# Tuning a nanobody against a grass protein

The target is a bifunctional inhibitor/plant lipid transfer protein/seed storage helical domain-containing protein from Panicoideae.

Target sequence: MSPNVMLQLLVFSLVFTMFTTHQALGEKDCYHERDSVKHDCKKTIKINHPYDPPTAECIGAVKLSDMVCICRILTTDDEKEISVPKLLRLAEECNRPVPAGSKCGSQTVGH

Starting nanobody, numbered sequentially along the chain: QVQLQESGGGLVQPGGSLRLSCAASGFPAIIYEMSWVRQAPGEGREWVSSILVESGSTYYDDSVKGRFTIARDNVKNTLYLLMDSLKSDDTAVYYCTTLFYDRSRGRYPVVWGQGTQVTVSS

Co-folded model of the target and the binder:
Amino acid sequence: MSPNVMLQLLVFSLVFTMFTTHQALGEKDCYHERDSVKHDCKKTIKINHPYDPPTAECIGAVKLSDMVCICRILTTDDEKEISVPKLLRLAEECNRPVPAGSKCGSQTVGH
Amino acid sequence: QVQLQESGGGLVQPGGSLRLSCAASGFPAIIYEMSWVRQAPGEGREWVSSILVESGSTYYDDSVKGRFTIARDNVKNTLYLLMDSLKSDDTAVYYCTTLFYDRSRGRYPVVWGQGTQVTVSS
């Protein structure tokens, strides 16, 4: 086996390993946090109703959550049920603001 | 800095019609949603209708669906509620409310108007 082929196989293996490791780290259980916030905060953030102040249960769910991670993993199906601007306001009220310029679902914070 | 001013309320007989207006004023802002909310005497606030500014999608509470129409004039920055087939149960103070982004503060405030009275009685 020539040295060039062996090097290419090593490079492919290293790239594949980095890719798989990165994917695993990117799934740090914020799916459970997203589902909890969607469930406990639905009255506050649902798309077809104005922002309603959060309950204690909703506030607790948000304070236990990585809101930047939730924003990153929101799907278009989620945005059919909940409003991203309301979610961002909720994060502010719970002292967990998402920084301006960050992605949140289909939106960028401050746009 | 955004301020909302409702108008168009009044006394009307059952089956009558009214058009409510909500004029937004202040510095330009990114407005995401505008809504109508009503409050009858001795009751909590009740959502009536919303419009999402970017998509134009509209939503209505079941109690007003088919009778009320929400619309927005982007040029005038004015929200409307066209109310037809009014009933005594529609008697309330009607509020305009909006969610926007305040770029200078980096915040997502909610603003409410002062309200306009709608009274449906014979």
């Amino acid at each position: 086996m020539s040295p060039n082929v062996m090097l290419q196989l090593l490079v492919f293996s290293l790239v594949f390993t980095m890719f798989t490791t990165h994917q695993a780290l990117g799934e740090k259980d914020c799916y459970h946090e997203r589902d909890s916030v969607k469930h406990d905060c639905k009255k506050t953030i649902k798309i077809n109703h104005p922002y309603d102040p959060p309950t204690a249960e909703c506030i607790g769910a948000v304070k236990l959550s990585d809101m930047v991670c939730i924003c990153r993993i929101l799907t278009t199906d989620d945005e059919k049920e909940i409003s991203v601007p309301k979610l961002l306001r909720l994060a502010e009220e719970c002292n967990r603001p998402v920084p301006a310029g960050s992605k949140c679902g289909s939106q960028t914070v401050g746009h | 800095q955004v301020q909302l001013q409702e108008s168009g309320g009044g006394l009307v007989q059952p089956g009558g019609s009214l058009r409510l207006s909500c004029a937004a004023s202040g510095f330009p802002a990114i407005i995401y949603e505008m809504s109508w909310v009503r409050q009858a005497p001795g009751e909590g606030r009740e959502w009536v209708s919303s419009i999402l500014v970017e998509s134009g999608s509209t939503y209505y509470d079941d109690s007003v669906k088919g009778r009320f129409t929400i619309a927005r004039d982007n040029v005038k920055n004015t929200l409307y509620l066209l109310m037809d087939s009014l009933k005594s149960d529609d008697t309330a103070v009607y509020y305009c409310t909006t969610l926007f982004y305040d770029r200078s503060r980096g915040r997502y405030p909610v603003v409410w108007g002062q309200g306009t009275q709608v009274t449906v009685s014979s």

All structures and mutation effects here are computed predictions, not experimental measurements.

1. The starting nanobody is the first working design, and the mutation is proline 109 to glycine in its CDR3 loop, where the proline grazes target Arg89. The predicted effect is negative. No reliable binding pose emerges, perhaps because glycine loosens a loop that proline holds in shape.

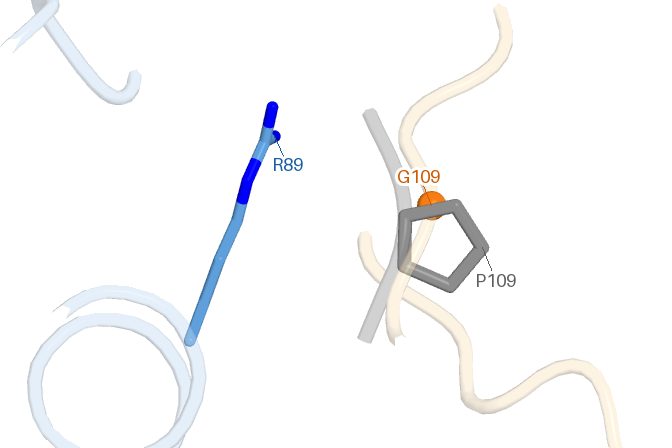
Proline 109 to glycine beside target Arg89, with the old side chain in gray, the new residue in orange and the target in blue. The close-ups each come from a single predicted structure, whose polar contacts are dashed; a bond that most other predictions lack is treated as absent in the text.

2. Arginine 107 to leucine changes a CDR3 residue that rests against target Glu92. The variant scores far below the working design. Its placement on the target becomes uncertain, possibly because the acidic glutamate loses a positively charged neighbor.

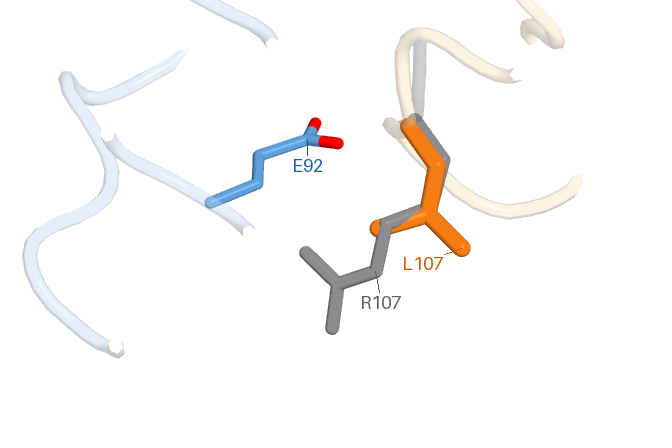
Arginine 107 to leucine beside target Glu92.

3. Arginine 107 to tyrosine puts an aromatic ring at the same contact with target Glu92. This is predicted to destabilize the complex greatly, again leaving no dependable pose. Bulk and a hydroxyl group apparently cannot stand in for a long, charged side chain.

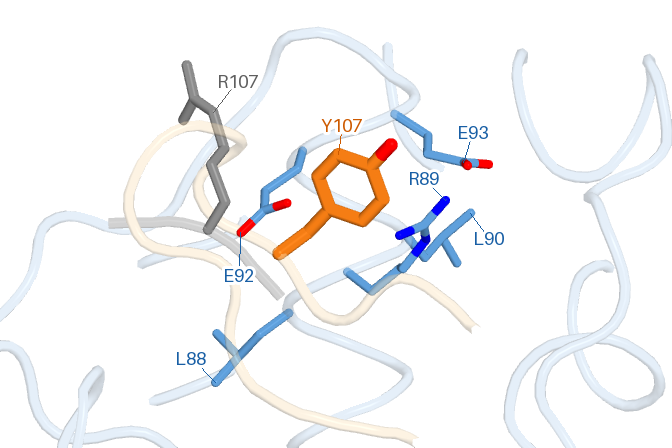
Arginine 107 to tyrosine, overlaid on the working design's pose near target Arg89, Glu92 and Glu93.

4. Leucine 99 to lysine alters a CDR3 side chain nestled against target Pro85 and Lys86. It is expected to reduce affinity sharply. The nanobody finds no convincing position, plausibly because a nonpolar contact gives way to a positive charge beside the target's own lysine.

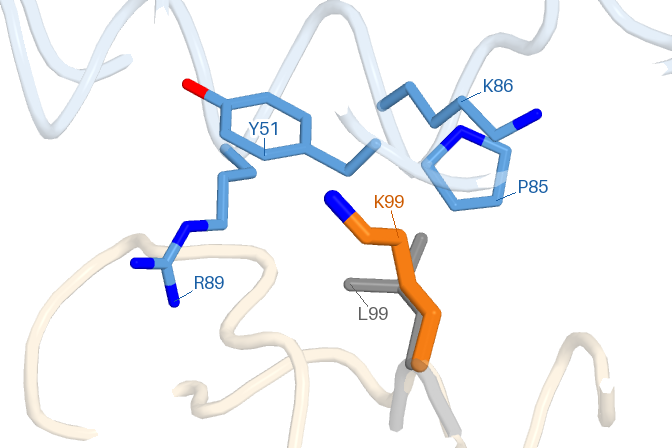
Leucine 99 to lysine, overlaid on the working design's pose near target Pro85, Lys86 and Arg89.

5. In CDR2, tyrosine 59 to leucine replaces a ring lying against target Asn48. The predicted effect is strongly negative. No trustworthy pose remains, which suggests that the flat, partly polar tyrosine suits the asparagine better than a branched hydrocarbon does.

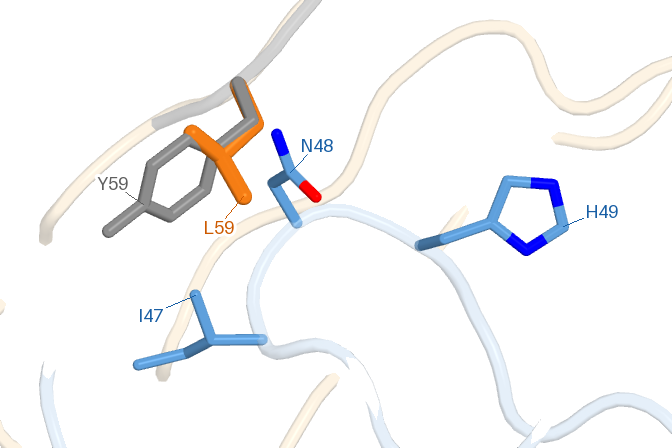
Tyrosine 59 to leucine, overlaid on the working design's pose near target Ile47, Asn48 and His49.

6. Leucine 99 to aspartate brings a negative charge to the contact with target Pro85 and Lys86. The variant scores far below the working design and cannot be placed reliably. Although aspartate could pair with lysine, the site seems to need nonpolar packing against the proline ring and the lysine's carbon chain.

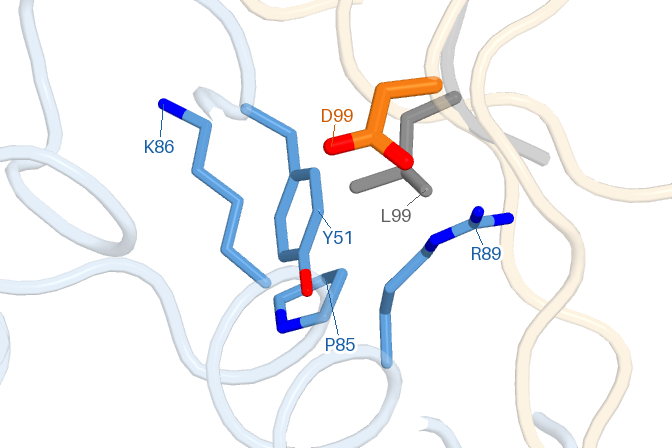
Leucine 99 to aspartate, overlaid on the working design's pose near target Pro85 and Lys86.

7. Glutamate 54 to arginine reverses the charge of a CDR2 residue with no consistent target contact. The mutation is expected to enhance affinity greatly, and this variant becomes the working design. The pose shifts, and the arginine hydrogen-bonds to the backbone of target His111. Its reach and its ability to donate hydrogen bonds probably help, though the shift may contribute too.

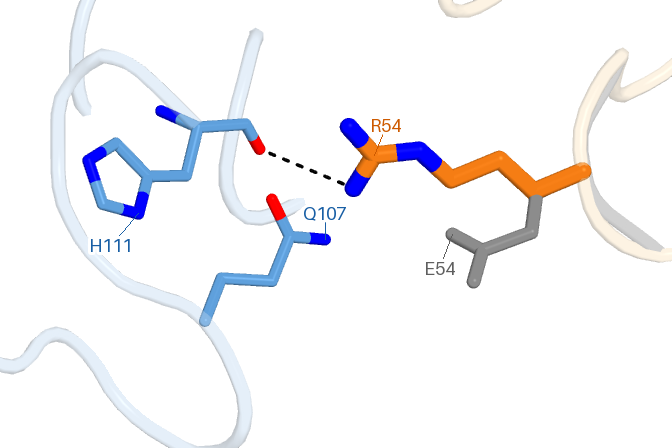
Glutamate 54 to arginine with target Gln107 and His111.

8. Leucine 52 to asparagine puts a polar side chain where CDR2 leans on target Ile47. The variant scores about level with the working design and is not kept. Asparagine makes no lasting contact, so the leucine's packing appears to be dispensable.

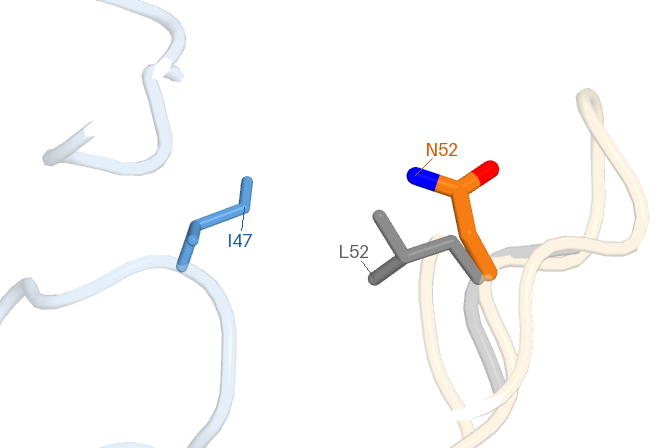
Leucine 52 to asparagine beside target Ile47.

9. Proline 109 to glycine returns, now in a nanobody carrying Arg54, with the proline still just brushing target Arg89. It is predicted to stabilize the complex and joins the working design. Glycine also only brushes that arginine, but contacts change elsewhere. Nanobody Val37 meets target Pro50 and nanobody Trp47 hydrogen-bonds to the backbone of target Asn48, while nanobody Val110 loses contact with target Arg89. In the shifted pose, a more flexible loop may let the framework settle closer, which would explain why the same mutation fares differently in variant 1.

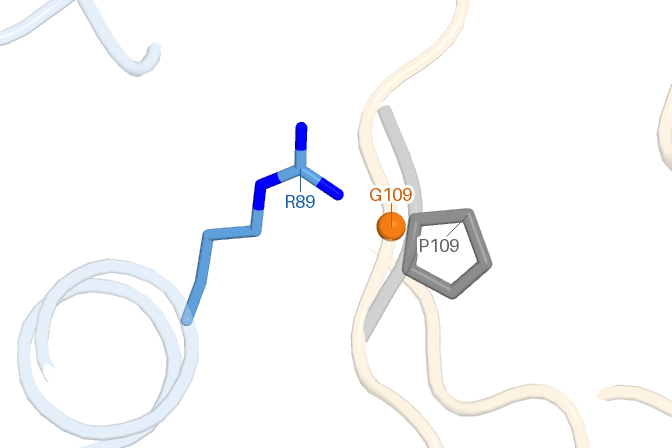
Proline 109 to glycine near target Arg89.

10. Valine 110 to methionine lengthens a CDR3 side chain that sits against target Tyr51. The predicted effect is negative, so valine stays. Methionine keeps the tyrosine contact, but both framework contacts gained in variant 9 disappear. The longer chain may nudge the framework away from the target.

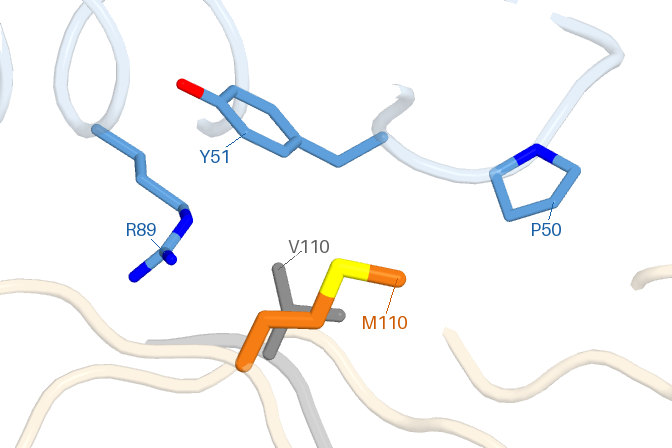
Valine 110 to methionine with target Pro50, Tyr51 and Arg89.

11. Arginine 107 to lysine exchanges one basic residue for another at a position that now only skims target Glu92. Predicted affinity is essentially unchanged, and arginine stays. Lysine makes the same light contact. Together with variants 2 and 3, this suggests that positive charge matters here, although those were made in the starting design.

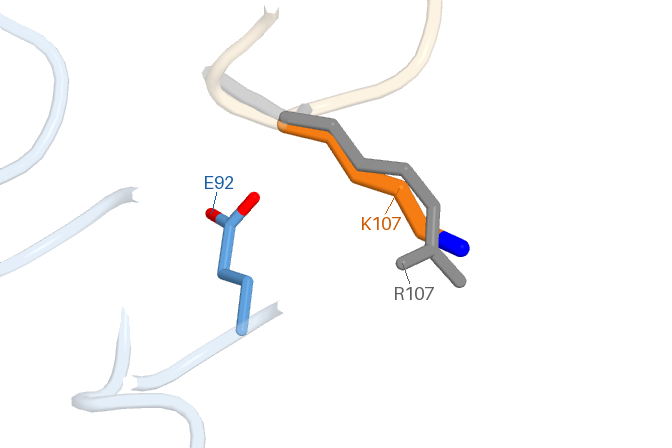
Arginine 107 to lysine beside target Glu92.

12. Tyrosine 108 to lysine replaces a CDR3 residue that touches target Pro85, Leu88, Arg89, Glu92 and Val109. The tyrosine also hydrogen-bonds to the backbone of target Gly110 and, through its own backbone, to Arg89 and Glu92. The mutation is predicted to destabilize the complex severely. No credible pose is found, probably because a slender, charged chain cannot bridge the target's helix and its C-terminal stretch as the ring does.

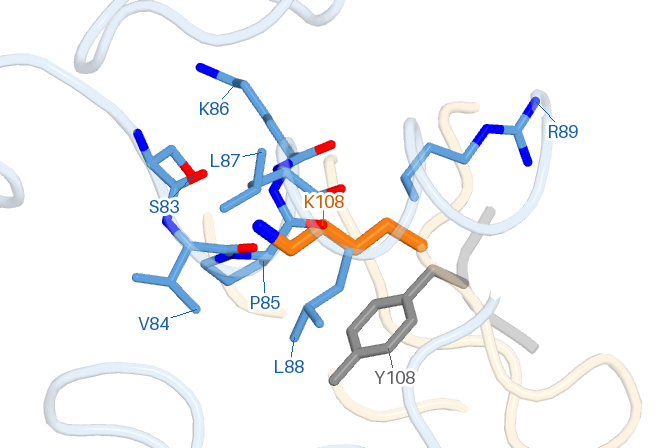
Tyrosine 108 to lysine, overlaid on the working design's pose near target Pro85, Leu88 and Arg89.

13. Leucine 52 to tyrosine enlarges a CDR2 residue that by now has no persistent target contact. The predicted effect is neutral, and leucine is retained. The tyrosine meets target Ile47 and hydrogen-bonds to target Lys86 and the Asn48 backbone, while nanobody Tyr59 also reaches Ile47. However, nanobody Trp47 loses its hydrogen bond to Asn48, which may offset these gains.

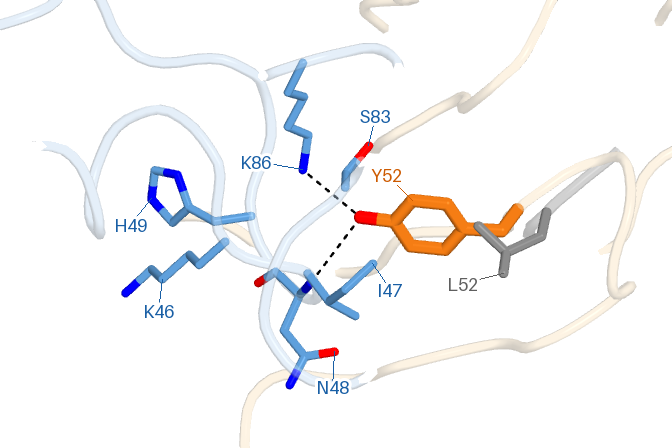
Leucine 52 to tyrosine with target Ile47, Asn48 and Lys86.

14. Leucine 99 to tryptophan offers target Pro85 and Lys86 a much larger hydrophobic partner. Affinity is expected to fall steeply. The complex has no well-defined pose, suggesting that this site restricts size as well as charge.

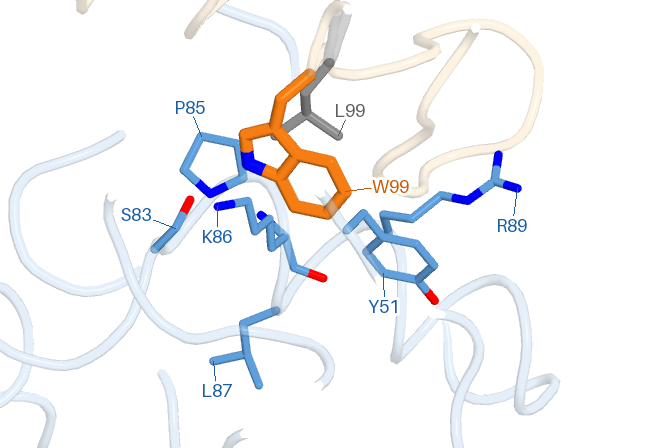
Leucine 99 to tryptophan, overlaid on the working design's pose near target Tyr51, Pro85 and Lys86.

15. Leucine 52 to isoleucine moves the branch point of a side chain with no stable hold on the target. The variant scores about the same as the working design and is set aside. Isoleucine just grazes target Ile47, consistent with a tolerant position that contributes little.

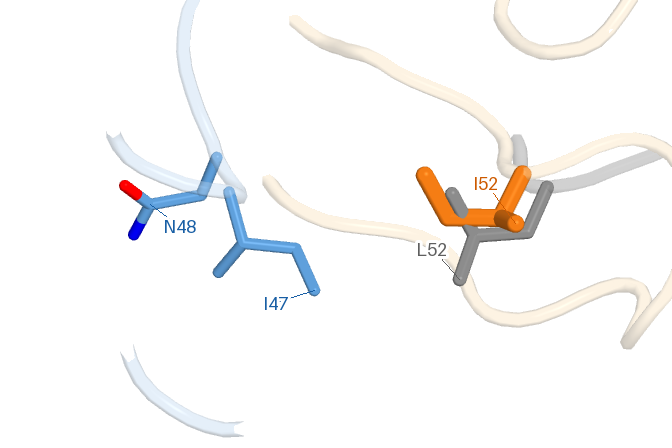
Leucine 52 to isoleucine beside target Ile47 and Asn48.

16. Leucine 99 to aspartate is repeated in the nanobody carrying Arg54 and Gly109, where the leucine still lies against target Pro85 and Lys86. The predicted effect is again strongly negative, with no reliable pose. The apparent need for a medium-sized nonpolar residue holds in both backgrounds.

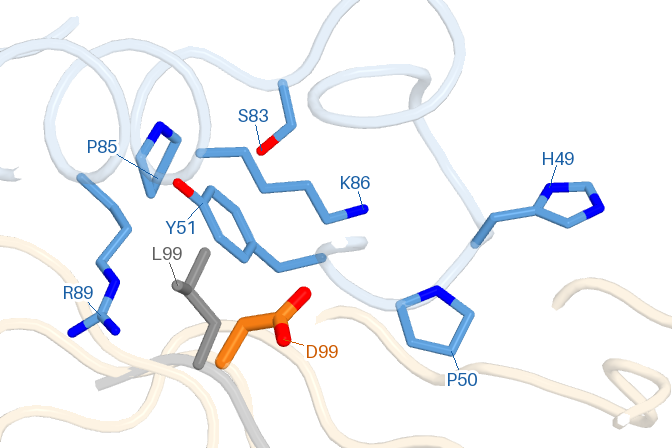
Leucine 99 to aspartate, overlaid on the working design's pose near target Tyr51, Pro85, Lys86 and Arg89.

17. Valine 110 to glutamate introduces an acid where the nanobody contacts target Tyr51. The variant scores far below the working design. Glutamate forms a salt bridge with target Arg89 but leaves the tyrosine. Nanobody Val37 and Thr97 also lose target Pro50, and nanobody Trp47 loses its hydrogen bond to target Asn48. The new charge pair seems to come at the expense of the surrounding fit.

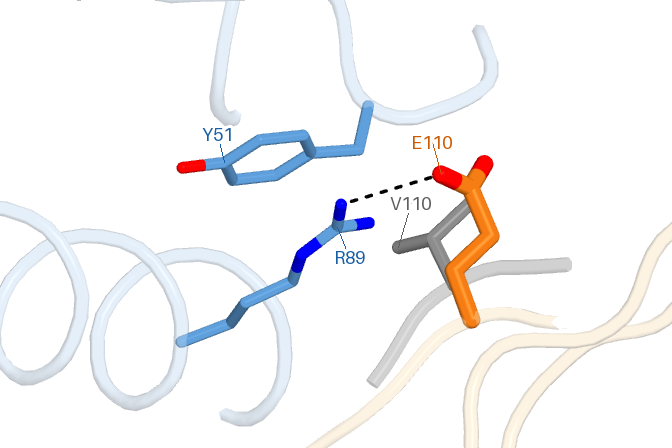
Valine 110 to glutamate with target Tyr51 and Arg89.

18. Serine 50 to aspartate changes a small CDR2 residue that hydrogen-bonds to the backbone of target Asn48. It is expected to reduce affinity greatly. Aspartate presses against Asn48 and bonds to the backbone of target His49 instead. Nanobody Trp47 loses its bond to Asn48, and nanobody Thr97 parts from target Pro50. A larger, charged group probably disturbs the close fit around this target loop.

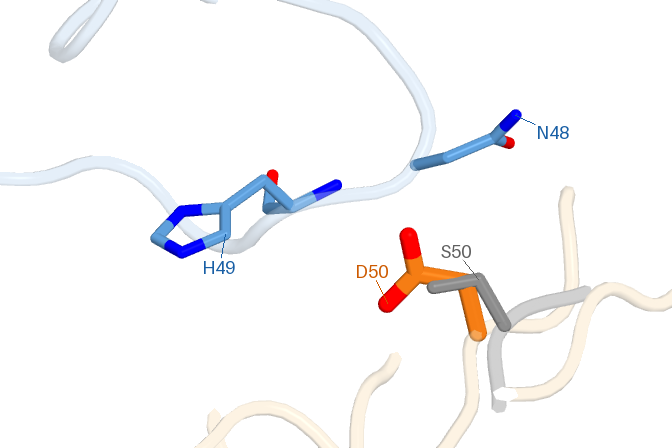
Serine 50 to aspartate with target Asn48 and His49.

19. Tyrosine 101 to isoleucine replaces a CDR3 ring that rests on target Gly110. This is predicted to destabilize the complex substantially, and the pose becomes uncertain. Glycine leaves its backbone exposed, and a flat ring may cover that surface better than a branched side chain can.

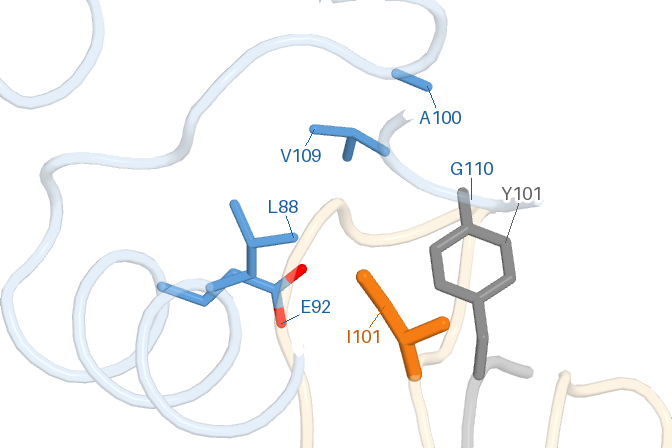
Tyrosine 101 to isoleucine, overlaid on the working design's pose near target Val109 and Gly110.

The best design overall is variant 9, which carries glutamate 54 to arginine and proline 109 to glycine. It scores far above the start, and its interface is predicted with moderate confidence.

Final sequence: QVQLQESGGGLVQPGGSLRLSCAASGFPAIIYEMSWVRQAPGEGREWVSSILVRSGSTYYDDSVKGRFTIARDNVKNTLYLLMDSLKSDDTAVYYCTTLFYDRSRGRYGVVWGQGTQVTVSS

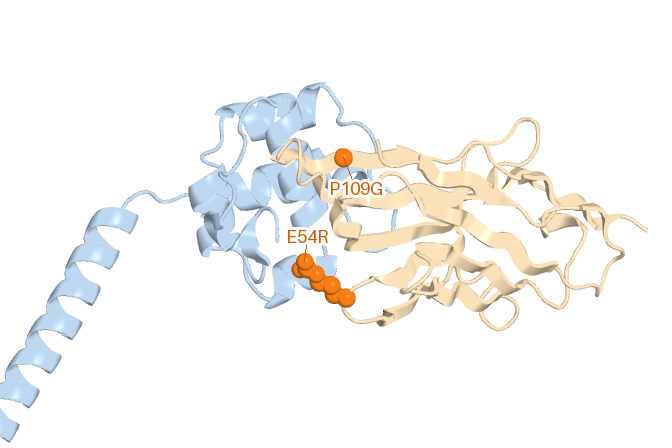
The final complex, with the target in pale blue, the nanobody in pale orange and its mutated residues Arg54 and Gly109 as orange spheres.

The predictions favor a binder that holds three parts of this target. On the target helix spanning Pro85 to Glu92, they favor a tyrosine at nanobody position 108, a leucine-sized nonpolar residue at 99 and a positive charge at 107. Nanobody Glu33, never varied, adds a salt bridge to target Lys86. At the target's C-terminal end, they favor tyrosine at nanobody position 101 against Gly110 and arginine at 54 reaching the His111 backbone.

Around the target loop from Asn48 to Tyr51, the preferred nanobody residues are a small Ser50, an aromatic Tyr59 and a compact Val110, supported by Val37, Trp47 and Thr97. Glycine at nanobody position 109 is favored only with Arg54 present, while position 52 accepts varied side chains without benefit.

The predictions argue against charge or great bulk at nanobody position 99, uncharged residues at 107, acids at 50 or 110, a longer side chain at 110, and removing the rings at 59, 101 or 108. They also give little reason to add a hydrogen bond or salt bridge if it loosens the framework's hold on the target loop.